# Tuning a nanobody against a Streptomyces putative quinol monooxygenase

The target is a putative quinol monooxygenase from Streptomyces, and the sequence used may be one domain of it.

Target sequence: MIAVLDARPGQEDAFRARIIELVREVRREPGCVTFTAYEARDVPGRFYLYEVYTDAAAFAAHLRTEHVHRFISAIPTLSTGGSSSLVQLDELPIA

Starting nanobody: QVQLVESGGGLVQAGGSLRLSCAASGSEYPFIEMGWYRQAPGKQRELVAAITMGGGIIYADSVKGRFTLSRDNAKNTVYLQMNSLKPEDTAVYYCNVYIFKDYWGQGTQVTVSS

The site on the target combines a helical surface between Ala56 and Ser73 with strand and loop residues between Ser83 and Gln88. Numbering runs sequentially along each chain, so it follows no antibody scheme. All structures and binding effects here are computed, not measured.

Each mutant is built on the running best, and its mutations carry forward only if it takes that design's place.

## 1. Y29K, I32S and G54L

Combining Y29K and I32S in CDR1 with G54L in CDR2 reduces predicted binding. Neither the starting nanobody nor this mutant can be placed reliably on the target, so there are no contacts to explain the difference.

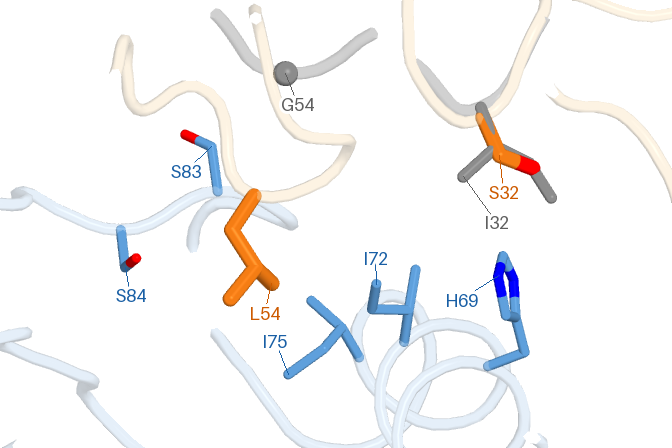
G54L and I32S near target His69, Ile72 and Ser83, with old side chains in gray, new ones in orange and target residues in blue. Each close-up shows one of several predicted models, with close polar atoms joined by dashes; the text goes by what most predictions agree on, which may be fewer bonds.

## 2. G54N

G54N alone is predicted to weaken binding. Asparagine adds a polar side chain and restricts the CDR2 backbone, but the binding mode is still uncertain, and so is the cause. The starting nanobody remains the running best.

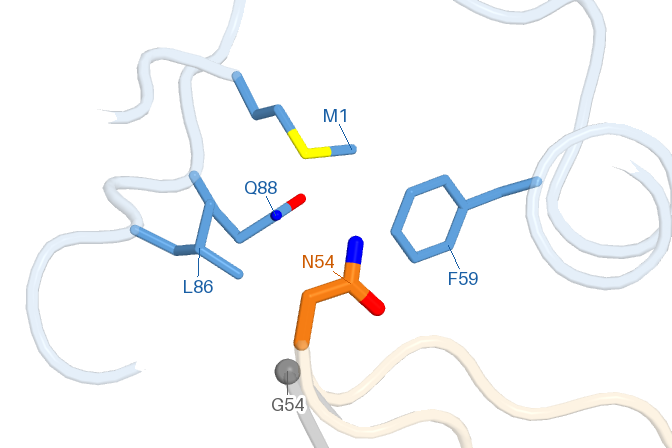
G54N with target Phe59, Leu86 and Gln88.

## 3. Y29D, P30G and E33Q

With Y29D, P30G and E33Q in CDR1, the modelled interaction gets much stronger. The nanobody now has a credible position on the target, with its Gln33 hydrogen bonding to target Arg64. Binder Asp29 and Gly30 make no consistent contact.

The glutamine amide is a good acceptor for arginine, although the old glutamate could in principle have paired with it too. Swapping proline for glycine may also let the loop change shape, so no single mutation can take the credit. All three carry forward into the new running best.

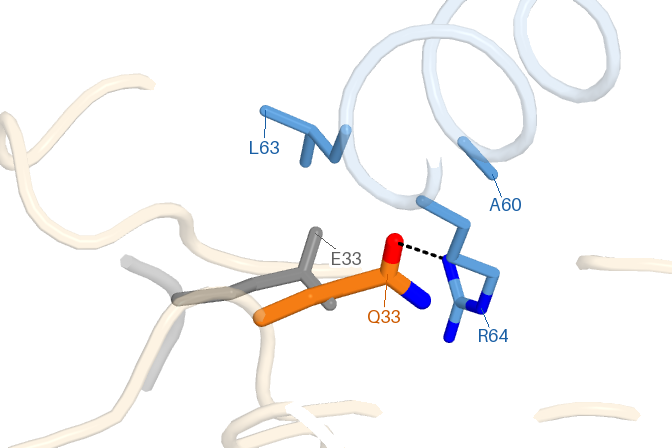
E33Q with target Ala60, Leu63 and Arg64.

## 4. G56K, Y59P and Y98D

Predicted affinity is far lower after G56K, Y59P and Y98D. In the running best, CDR3 Tyr98 lies against target Arg64 and hydrogen bonds to target His69, while CDR2 Gly56 and Tyr59 only graze the surface. Aspartate lacks the tyrosine's ring and reach, and proline may distort the CDR2 backbone. Either could explain why the mutant has no dependable binding mode.

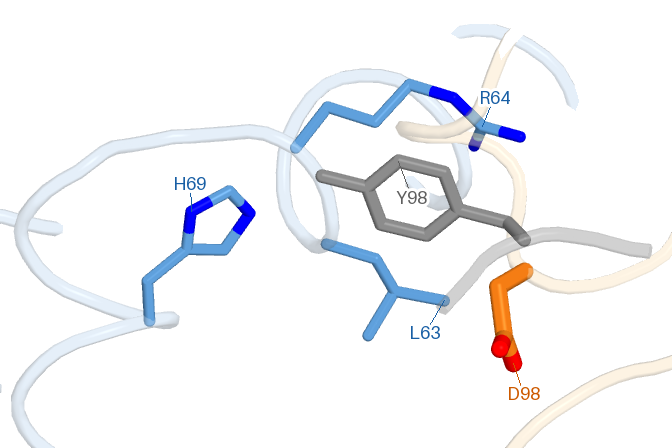
Y98D with target Leu63, Arg64 and His69.

## 5. I32W, T52L and I57Y

I32W, T52L and I57Y are expected to reduce affinity sharply. Before mutation, binder Ile32 rests on target Leu63 and Ile72, Thr52 sits against target Phe59, and Ile57 brushes target Gln88. Every replacement is larger, so crowding of this hydrophobic patch is plausible, though the mutant complex is too uncertain to show it.

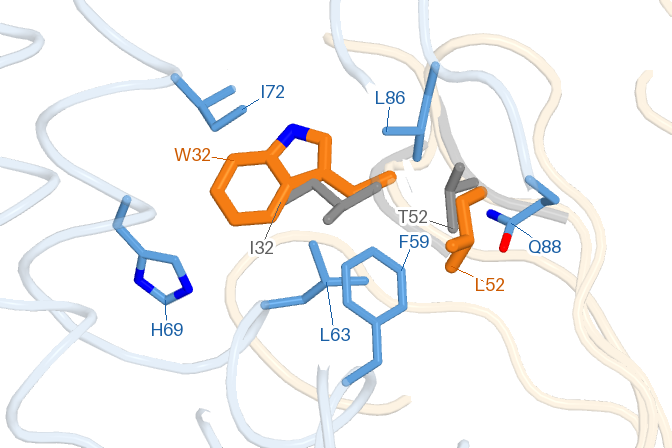
I32W and T52L with target Phe59, Leu63 and Ile72.

## 6. G54A, G55R and F100L

The modelled interaction gets much weaker with G54A, G55R and F100L, and no clear docking remains. Binder Gly54 normally skims target Ser83 through Leu86, where even a methyl group might be awkward. Binder Gly55 has no lasting contact but may help the loop turn. In CDR3, leucine removes the Phe100 ring that meets target His69.

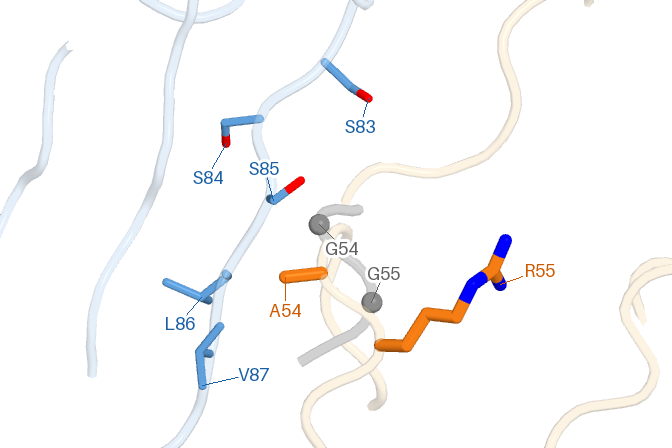
G54A and G55R beside target Ser83 through Val87.

## 7. T52K, Y59E and Y98F

Together, T52K, Y59E and Y98F greatly reduce predicted binding. Phenylalanine keeps the ring of binder Tyr98 but lacks the hydroxyl, its likely link to target His69. Lysine brings charge to a position facing target Phe59, and glutamate replaces a light contact with target Ala56. The mutant cannot be placed with confidence, and these effects cannot be separated.

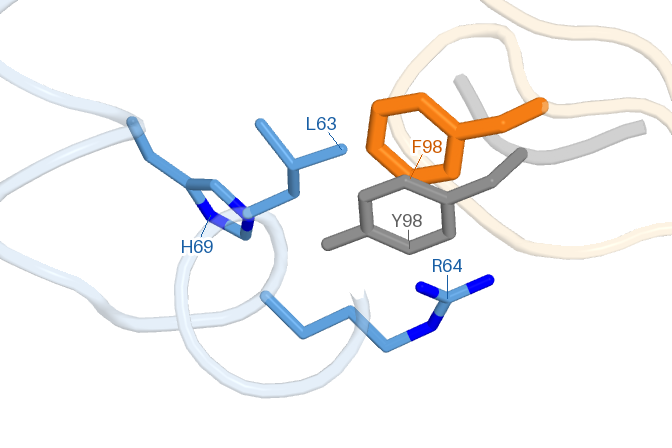
Y98F with target Leu63, Arg64 and His69.

## 8. G54N, F100R and D102L

G54N, F100R and D102L are predicted to weaken binding severely. Binder Asp102 forms a salt bridge with target Arg64 in the running best, which leucine cannot do. Arginine also replaces the ring against target His69. CDR3 thus becomes more positive near a target arginine, which, along with the lost CDR2 glycine, may be why a defined complex disappears.

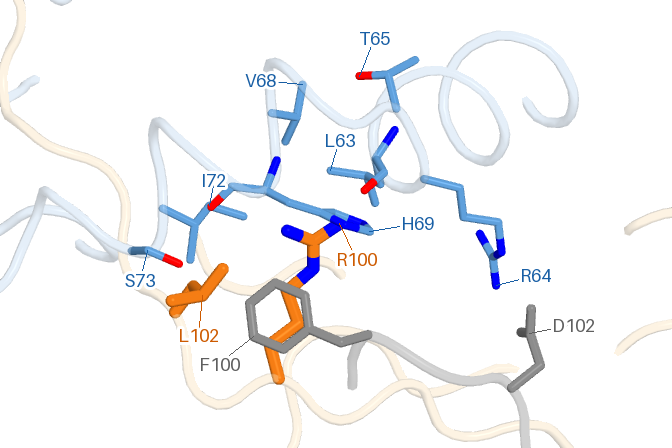
F100R and D102L with target Arg64, His69 and Ile72.

## 9. I32S, G54D and I58V

The mutant carrying I32S, G54D and I58V has much lower predicted affinity and no settled orientation. Serine gives up the hydrocarbon that covers target Leu63 and Ile72, and valine shortens binder Ile58, which leans on target Phe59. Lost hydrophobic contact is a reasonable guess, although the new aspartate near the target strand could also contribute.

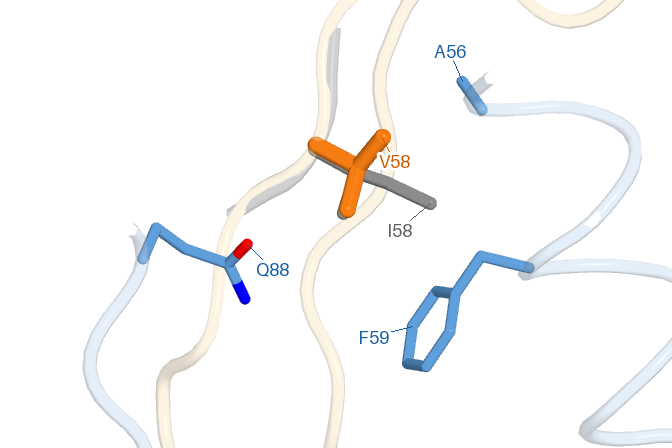
I58V with target Ala56, Phe59 and Gln88.

## 10. I58Y, Y98N and D102Q

Predicted binding is heavily reduced by I58Y, Y98N and D102Q. The neutral amides take away both the ring and the negative charge that engage target Arg64, while tyrosine adds bulk next to target Phe59. No trustworthy model of the complex emerges to show which matters most.

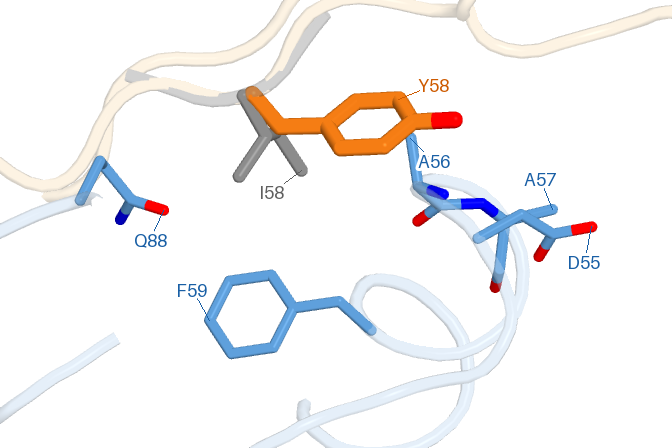
I58Y with target Ala56, Phe59 and Gln88.

## 11. T52K, G55F and N96D

T52K, G55F and N96D make the modelled interaction far weaker and leave its geometry unresolved. Binder Asn96 only just reaches target Arg64, so an aspartate there looks attractive on paper. Any benefit may be outweighed by lysine beside target Phe59, or by a large ring replacing a loop glycine.

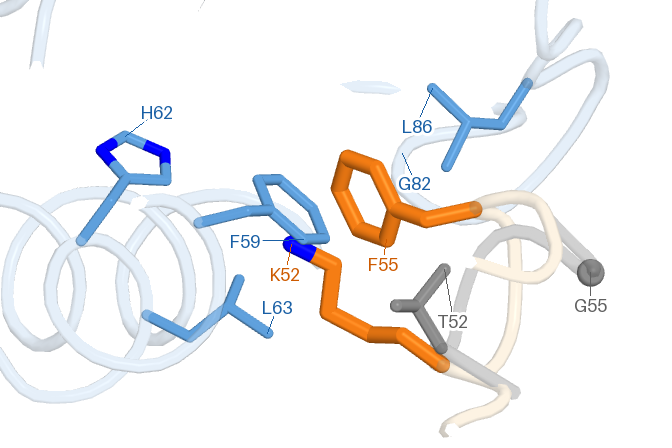
G55F and T52K with target Phe59, Leu63 and Leu86.

## 12. Y98W

On its own, Y98W is expected to reduce affinity greatly. The nanobody loses its defined placement, and this time one position is responsible. Being aromatic is apparently not enough: the wider indole probably cannot both lie against target Arg64 and hydrogen bond to target His69 as tyrosine does.

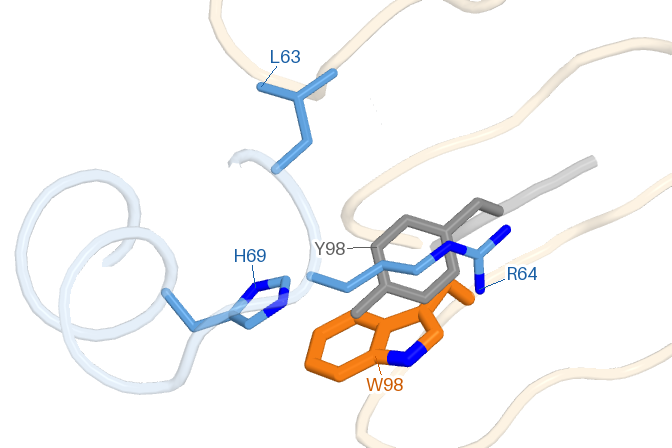
Y98W with target Leu63, Arg64 and His69.

## 13. M53E, F100W and D102E

Predicted affinity drops steeply with M53E, F100W and D102E, and the docking becomes unreliable. Binder Met53 covers target Ile72, a poor partner for a carboxylate. The other mutations keep their chemical class but add size, which could upset the fit against target His69 and the salt bridge to target Arg64.

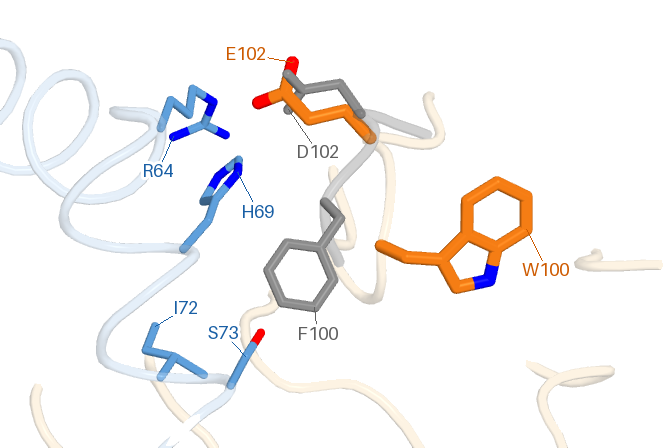
F100W and D102E with target Arg64, His69 and Ile72.

## 14. G55L, I57L and Y59I

G55L, I57L and Y59I are predicted to weaken binding by a wide margin, with no convincing complex. The contacts explain little, since binder Gly55 has no stable partner and Ile57 and Tyr59 only brush target Gln88 and Ala56, respectively. A change in CDR2 shape is one possibility.

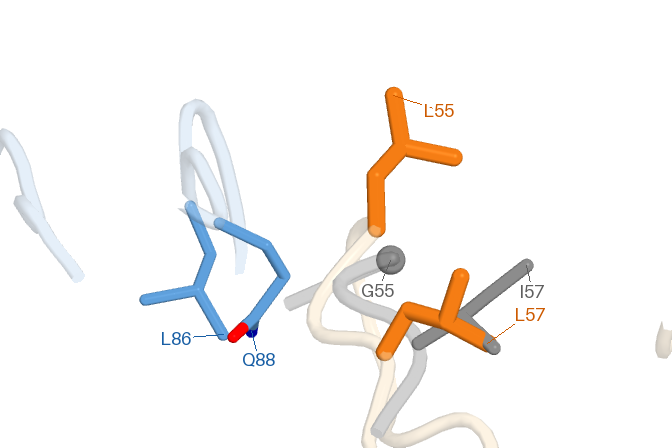
G55L and I57L with target Leu86 and Gln88.

## 15. T52V

T52V improves predicted binding. Binder Thr52 contacts target Phe59, whereas Val52 engages both Phe59 and Leu63. Binder Ile58 also gains contact with target Ala56.

Valine has nearly the same branched shape as threonine, with a methyl in place of the hydroxyl. It probably suits this nonpolar patch better without needing much more room. The mutation joins the CDR1 changes in the running best.

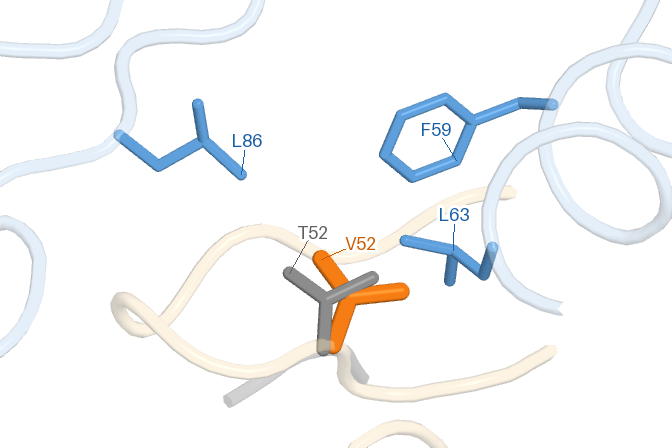
T52V with target Phe59, Leu63 and Leu86.

## 16. G56E

With G56E, predicted affinity is lower. Binder Gly56 lightly touches target Leu86 and Gln88, and the glutamate makes fuller contact with Leu86. However, the backbone hydrogen bond between binder Gly54 and target Leu86 is lost. The new side chain seems to shift the loop, costing more than it adds.

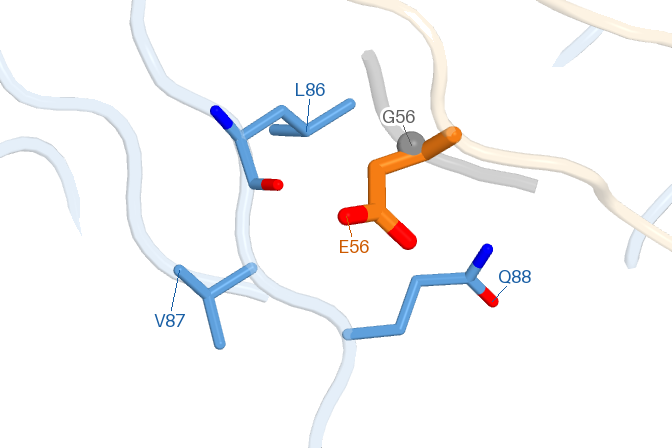
G56E with target Leu86, Val87 and Gln88.

## 17. V52T, Y59F and Y98V

After V52T, Y59F and Y98V, the modelled interaction is much weaker and has no clear arrangement. Restoring threonine undoes the favorable change at target Phe59 and Leu63. An earlier running best docks with that threonine, though, so the reversion alone is unlikely to be the whole cause. Losing binder Tyr98 is a stronger suspect than altering the peripheral Tyr59.

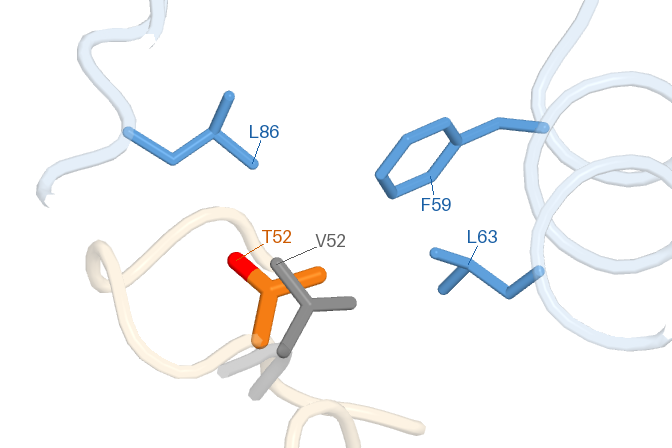
V52T with target Phe59, Leu63 and Leu86.

## 18. Y98D

Y98D by itself sharply reduces predicted binding and leaves the nanobody without a reliable position. A negative charge near target Arg64 might seem useful, but short aspartate probably replaces neither the ring's broad contact with that arginine nor the hydrogen bond to target His69.

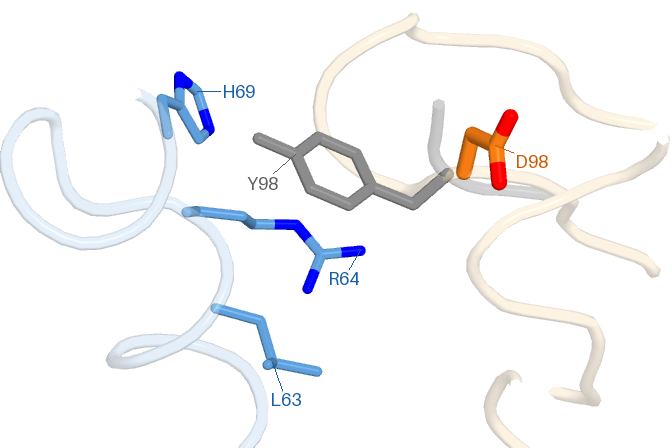
Y98D alongside target Leu63, Arg64 and His69.

## The final design and what the target wants

The best design overall is mutant 15, which carries Y29D, P30G, E33Q and T52V. Its predicted binding is far better than the starting nanobody's, and confidence in its modelled interface is moderate.

Final sequence: QVQLVESGGGLVQAGGSLRLSCAASGSEDGFIQMGWYRQAPGKQRELVAAIVMGGGIIYADSVKGRFTLSRDNAKNTVYLQMNSLKPEDTAVYYCNVYIFKDYWGQGTQVTVSS

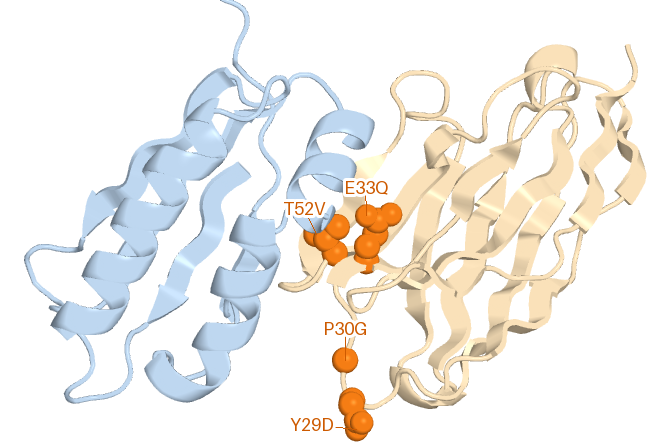
The whole final complex, with the target in pale blue, the binder in pale orange and side chains that differ from the start as orange spheres.

The predictions favor nonpolar side chains of moderate size over target Ala56, Phe59, Leu63 and Ile72. Binder Ile32, Val52, Met53, Ile58 and framework Leu47 supply them, with valine at position 52 the only gain traced to a single mutation.

Around target Arg64, the favored binder offers a hydrogen bond from Gln33, a negative charge from Asp102 and the ring of Tyr98. That tyrosine also hydrogen bonds to target His69, while binder Phe100 covers target His69 and Ile72. At the target strand, binder Gly54 pairs with the backbone of target Leu86, and glycine is preferred to glutamate at nearby binder position 56.

The predictions argue most directly against replacing Tyr98 or disturbing that backbone bond. More tentatively, because those mutations come in groups, they disfavor adding charge or bulk over the hydrophobic patch and removing the salt bridge.